The target is a thioredoxin family protein from Halothiobacillus sp.

Target sequence: MGNGFYPDEWANVELKHLMQGSTLKQQTMDELKAAHPALFVLFGGIHCGVCQVIKPKLETLLSKNFPDIAFVYFDCEQHPDICGQSRVFSLPTIRFFLEGQLSLEKSRVFSLKELAQDIDRLYRLWHQ

Starting nanobody binder, numbered sequentially along the chain: EVQLVESGGGLVQAGGSLRLSCVASGITLERSSIAWYRQPPGNERDWVATIYRERTRYADSVKGRFTVSRDNAKNTLYLQMNSLEPEDTATYYCWDHRNKIWGQGTLVTVSS

All structures and binding effects here come from computation rather than measurement.

## Candidate 1: positions 55 and 57

Arg55Tyr + Arg57Leu likely disfavors complex formation strongly relative to the starting design, our first baseline. Both CDR2 arginines form salt bridges with target Glu99, which neither replacement can do. The variant cannot be placed reliably on the target, and the two effects cannot be separated.

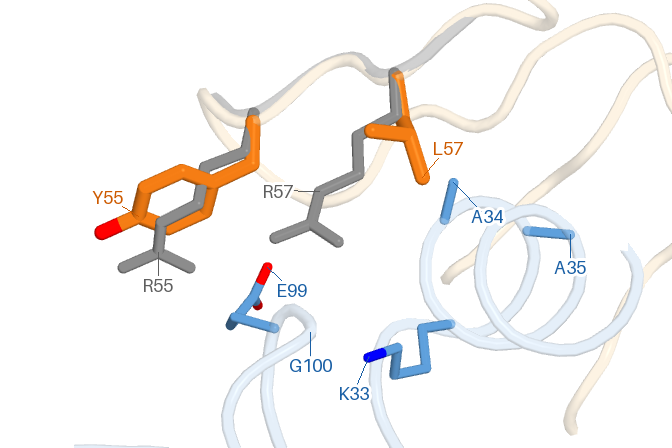
Arg55Tyr + Arg57Leu, overlaid on the earlier pose near target Ala34 and Glu99, with old side chains gray, new ones orange and target residues blue. Each close-up shows one of several predicted models, with close polar atoms joined by dashes; the description keeps to bonds found in a majority of the models.

## Candidate 2: position 50

The predicted verdict on Thr50Leu is destabilizing for binding. In CDR2, Thr50 hydrogen-bonds to the backbone of target Ala35 and rests against target Pro37. Leucine is larger and lacks the hydroxyl, a plausible reason for the loss, although its pose is uncertain.

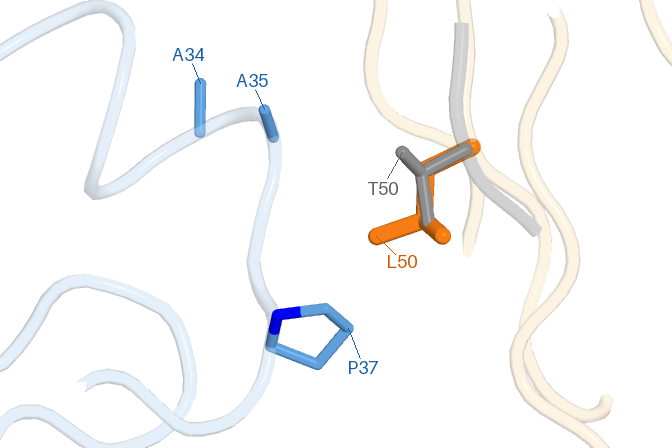
Thr50Leu, overlaid on the earlier pose near target Ala35 and Pro37.

## Candidate 3: position 57

Predicted affinity following Arg57Asn increases greatly over the baseline. Asparagine gives up arginine's bonds to target Glu99, but keeps contact with target Ala34 and hydrogen-bonds to its backbone. The binder shifts: framework Tyr37 and Glu44 gain contact with target Leu24, and Glu44 trades target Lys16 for Thr23. The short amide may allow a better overall seating, worth more than a salt bridge. This becomes the baseline.

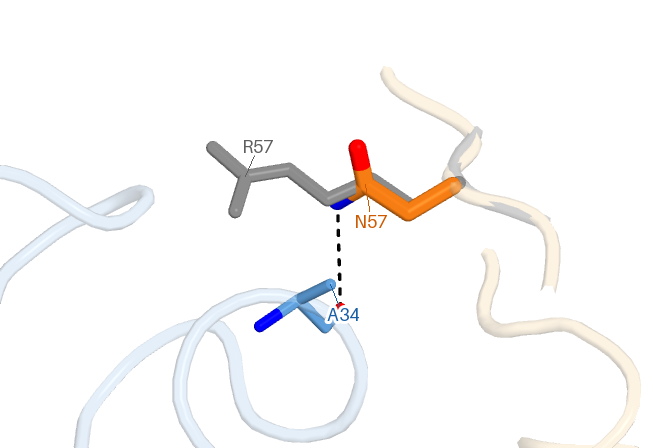
Arg57Asn beside target Ala34, with the old binder overlaid on the new pose.

## Candidate 4: positions 33 and 50

For the Ser33Lys + Thr50Ser variant, predicted binding strength shrinks sharply. Ser33 in CDR1 only grazes target Pro37, while Thr50 lies against target Ala35 and Pro37. A long lysine could crowd this spot and serine could underfill it, but no dependable pose emerges to tell us.

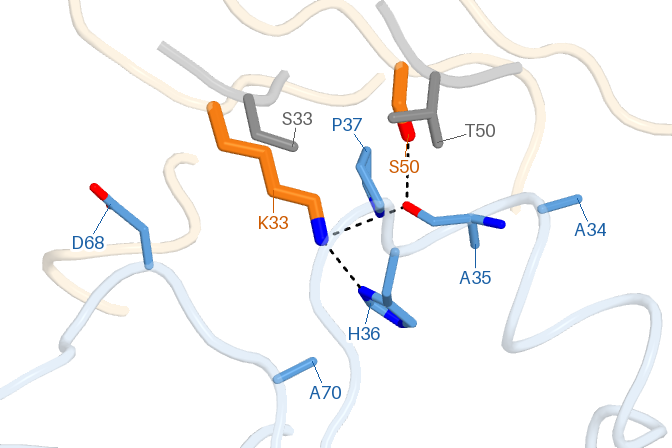
Ser33Lys + Thr50Ser near target Ala35, Pro37 and Asp68.

## Candidate 5: positions 57 and 98

Asn57Gln + Arg98Ser likely disfavors complex formation. Glutamine, one methylene longer, still touches target Ala34 but loses the backbone hydrogen bond. In CDR3, serine replaces Arg98's salt bridge to target Asp68 with a hydrogen bond and loses the packing against target Pro67 and Asp68. Either change could be responsible.

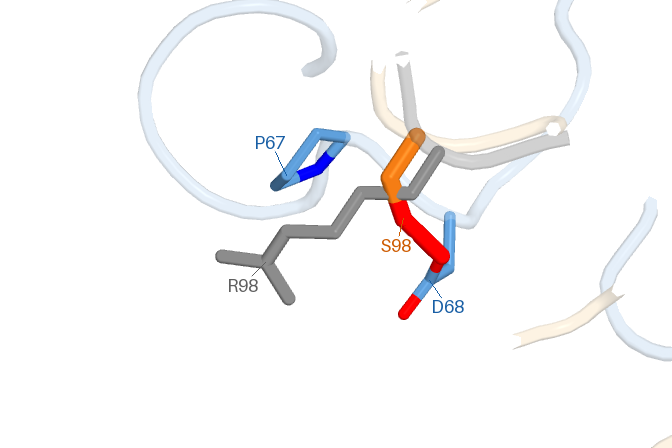
Arg98Ser beside target Pro67 and Asp68.

## Candidate 6: position 53

Arg53Leu is computed to destabilize binding. From CDR2, Arg53 reaches the target's C-terminus, lying against His127 and hydrogen-bonding to the backbone of His127 and Gln128. Leucine makes no lasting contact, suggesting that this site needs a long hydrogen-bond donor.

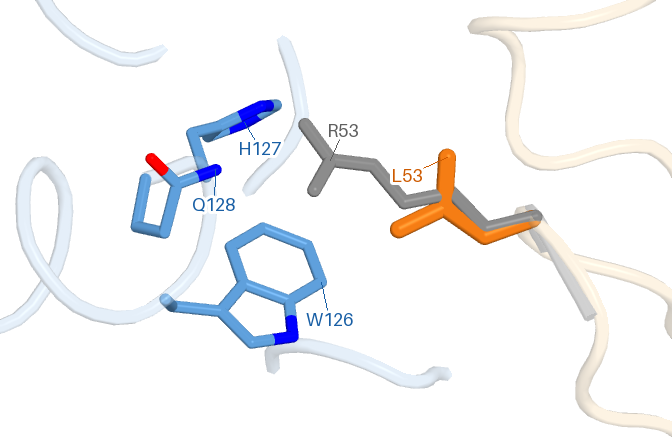
Arg53Leu near target His127 and Gln128.

## Candidate 7: positions 50 and 55

Against the baseline, predicted affinity following Thr50Ser + Arg55Gln decreases greatly. Serine keeps the hydrogen bond to target Ala35 but, without threonine's methyl group, loses the packing on target Ala35 and Pro37. Glutamine still touches target Glu99, though it carries no complementary charge. The pose also moves, and neither mutation can be singled out.

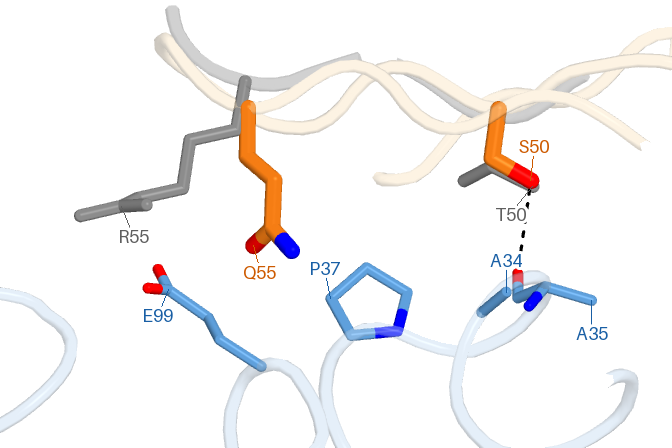
Thr50Ser + Arg55Gln near target Ala35, Pro37 and Glu99.

## Candidate 8: position 97

For the His97Gln variant, modelled binding strength grows. His97 in CDR3 hydrogen-bonds to the backbone of target Ala35. Glutamine instead bonds to the backbone of target Ile69 and packs against target Asp68 and Ala70, while binder Ser33 settles against target Pro37. A flexible amide seems to fit this stretch better than a ring. The mutation joins the baseline.

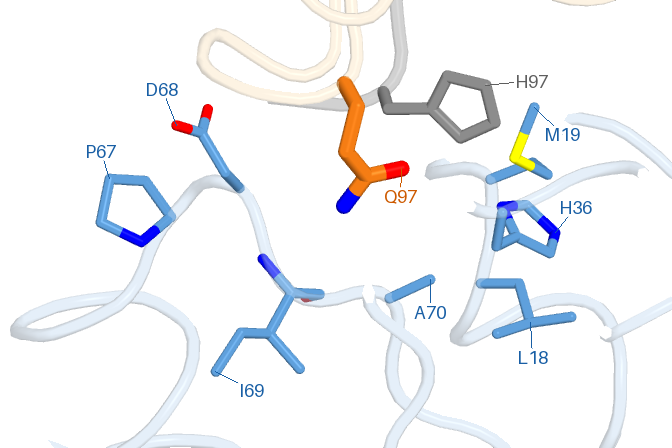
His97Gln beside target Asp68, Ile69 and Ala70.

## Candidate 9: positions 52 and 55

Tyr52Arg + Arg55Lys likely favors complex formation. In CDR2, Arg52 preserves tyrosine's packing against target Pro37 and Trp126, adding a salt bridge to target Glu99 and a hydrogen bond to the Trp126 backbone. Lys55 retains only the salt bridge among arginine's contacts with Glu99, and binder Ser33 loses its packing on Pro37. Two positive groups now meet one carboxylate, which may help, but the credit belongs to the pair. Both mutations carry forward.

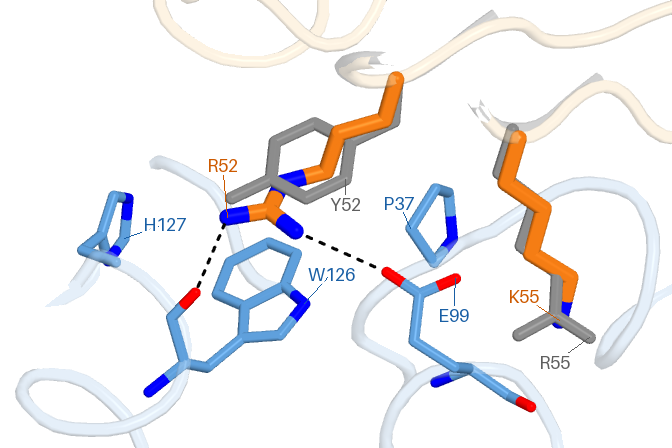
Tyr52Arg + Arg55Lys near target Pro37, Glu99 and Trp126.

## Candidate 10: position 100

The predicted verdict on Lys100Thr is strongly destabilizing. Lys100 in CDR3 lies along target Gln20 and hydrogen-bonds to the backbone of target Pro67. Threonine holds neither contact, and the binder shifts. It is probably too short to bridge these two loops.

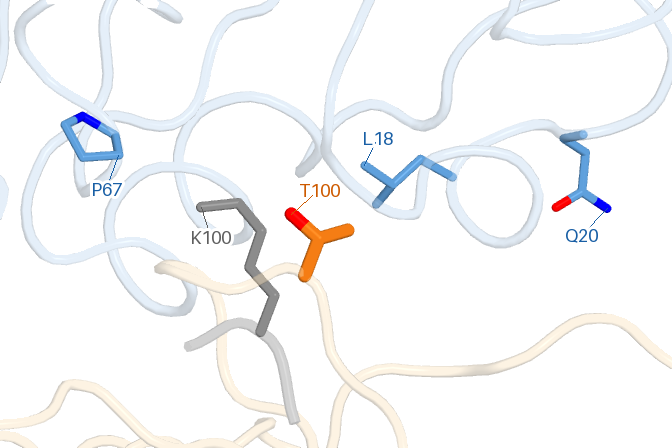
Lys100Thr near target Gln20 and Pro67.

## Candidate 11: positions 52 and 53

Predicted affinity following Arg52Glu + Arg53Tyr falls far below the baseline's. The mutations remove the arginines that bond to target Glu99 and to the backbone from Trp126 to Gln128. Glutamate might also repel Glu99, but the variant's placement is too uncertain to confirm this.

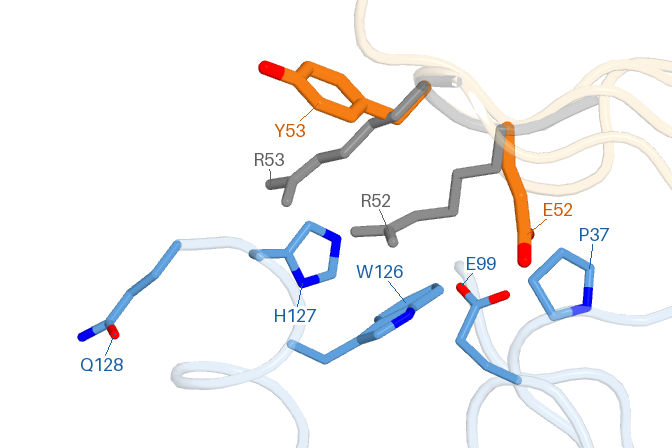
Arg52Glu + Arg53Tyr, overlaid on the earlier pose near target Glu99, Trp126 and His127.

## Candidate 12: position 50

For Thr50Leu on the current baseline, expected binding strength shrinks greatly. Leucine touches target Pro37 but loses both the hydrogen bond and the packing with target Ala35. A new contact between binder Lys100 and target Leu18 does not compensate. Together with the serine variants, this suggests that the site suits threonine's combination of hydroxyl and methyl.

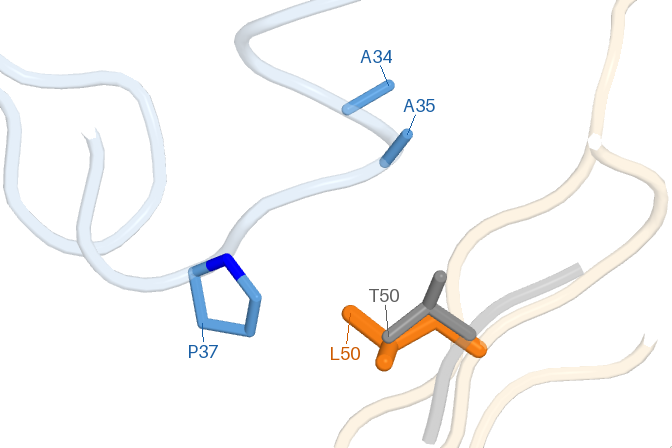
Thr50Leu beside target Ala35 and Pro37.

## Candidate 13: position 52

Arg52His likely leaves complex formation about unaffected, so the baseline keeps arginine. Histidine still packs against target Pro37 and Trp126, but loses the salt bridge to target Glu99 and the hydrogen bond to Trp126. Binder Lys100 gains a backbone hydrogen bond with target Gln20, which may offset this. Position 52 thus appears able to do without a salt bridge while its packing remains.

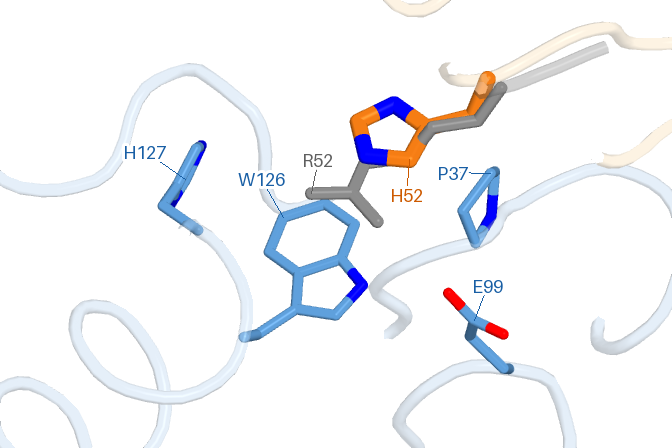
Arg52His near target Pro37, Glu99 and Trp126.

## Candidate 14: positions 52 and 55

Arg52Asn + Lys55His is computed to be strongly destabilizing for binding. Both salt-bridge partners of target Glu99 are replaced, and asparagine offers less surface for target Pro37 and Trp126. Losing both charges may cost much more than losing one, though there is no trustworthy pose to inspect.

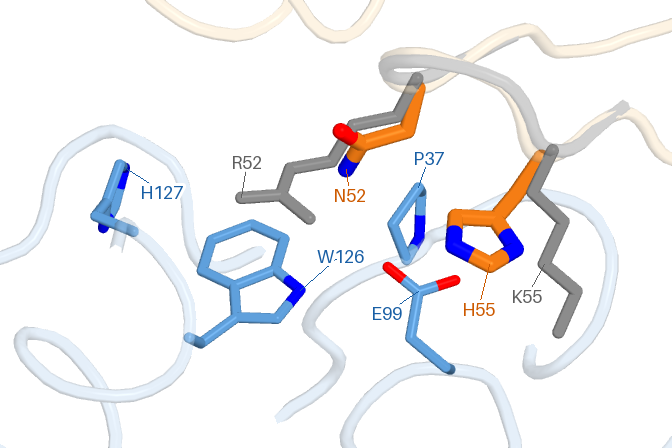
Arg52Asn + Lys55His, overlaid on the earlier pose near target Pro37, Glu99 and Trp126.

## Candidate 15: positions 57 and 100

Modelled affinity following Asn57Ser + Lys100Ser decreases greatly from the baseline. The original side chains hydrogen-bond to the backbone of target Ala34 and Pro67, respectively, and serine may be too short for either. The binder's position is unresolved, but the result agrees with the cost of shortening Lys100 alone.

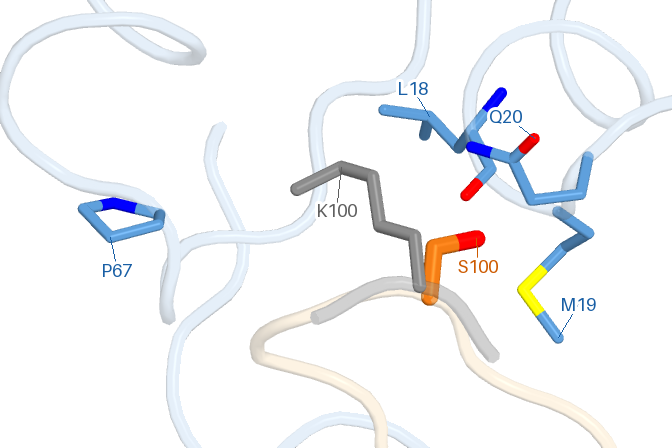
Lys100Ser, overlaid on the earlier pose near target Gln20 and Pro67.

## Candidate 16: position 53

For the Arg53Tyr variant, predicted binding strength shrinks. Arginine's bonds to target His127 and Gln128 disappear, tyrosine finds no stable partner, and the pose moves. A hydroxyl on a rigid ring apparently cannot replace a guanidinium group on a flexible chain.

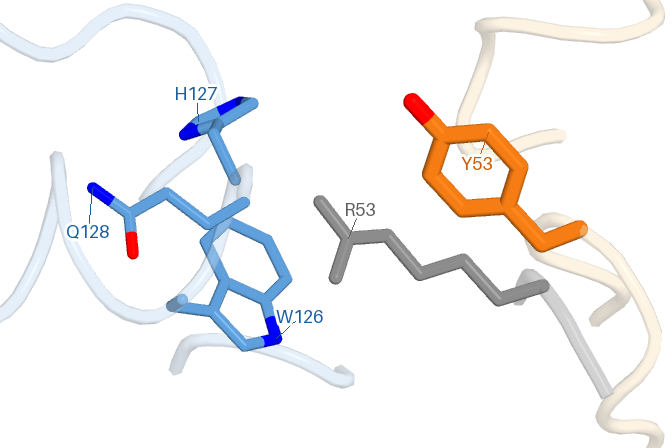
Arg53Tyr near target His127 and Gln128.

## Candidate 17: position 53

Arg53Phe likely disfavors complex formation. Phenylalanine merely brushes target His127, cannot donate arginine's hydrogen bonds, and comes with a shifted pose. Leucine, tyrosine and phenylalanine all lose the bonds to the target's C-terminal backbone, the probable common cause.

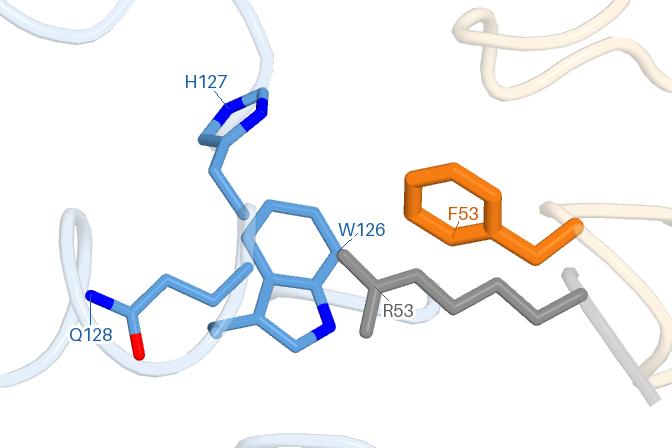
Arg53Phe near target His127 and Gln128.

## Candidate 18: positions 53 and 97

The predicted verdict on Arg53Tyr + Gln97Leu is strongly destabilizing. Tyrosine hardly reaches target His127. In this baseline, Gln97 bonds to the backbone of target Pro67 and packs against target Asp68 and Ala70, whereas leucine only skims target Ala35, His36, Pro37 and Pro67. Binder Lys55 gains packing on target Glu99. The drop exceeds that for Arg53Tyr alone, suggesting that the amide at 97 matters too.

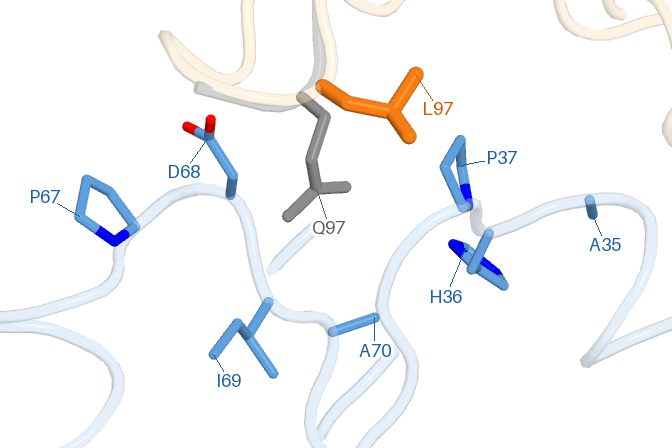
Gln97Leu near target Pro67, Asp68 and Ala70.

## What the predictions favor

The best design is candidate 9, carrying Tyr52Arg + Arg55Lys + Arg57Asn + His97Gln. It has a confidently modelled interface and is predicted to bind far better than the start.

Final sequence: EVQLVESGGGLVQAGGSLRLSCVASGITLERSSIAWYRQPPGNERDWVATIRREKTNYADSVKGRFTVSRDNAKNTLYLQMNSLEPEDTATYYCWDQRNKIWGQGTLVTVSS

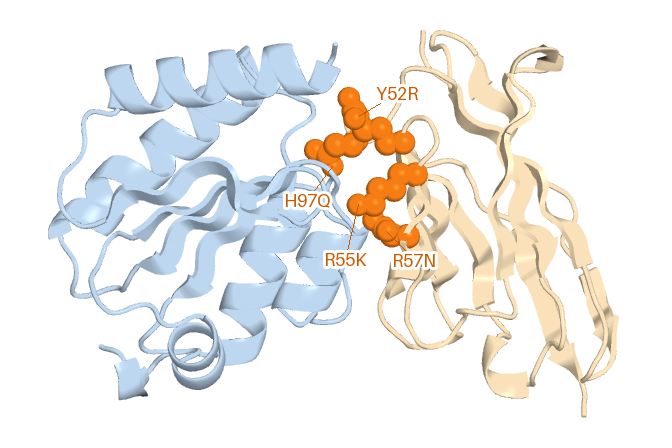
The final complex, with the target pale blue, the binder pale orange and side chains that differ from the start as orange spheres.

The predictions favor side chains of the right length to hydrogen-bond with the target's backbone. In CDR2, these are threonine at 50 for target Ala35, asparagine at 57 for Ala34, and arginine at 53 for His127 and Gln128. In CDR3, glutamine at 97 and lysine at 100 address the loop around target Pro67.

Position 52 suits a side chain that covers target Pro37 and Trp126, with arginine and histidine doing about equally well. Positive charge near target Glu99, as from Lys55, and at 98 beside target Asp68 also appears useful, although that evidence comes from paired mutations. Binder Tyr37, Glu44, Arg45, Asp46, Trp95 and Trp102 cover parts of the target's Met19 to Lys25 stretch, and Trp47 meets target Ala34 and Ala35, but their side-chain preferences are untested.

The predictions argue against leucine at 50, hydrophobic or aromatic replacements at 53, shortening Lys100, restoring arginine at 57, and removing both positive charges beside target Glu99.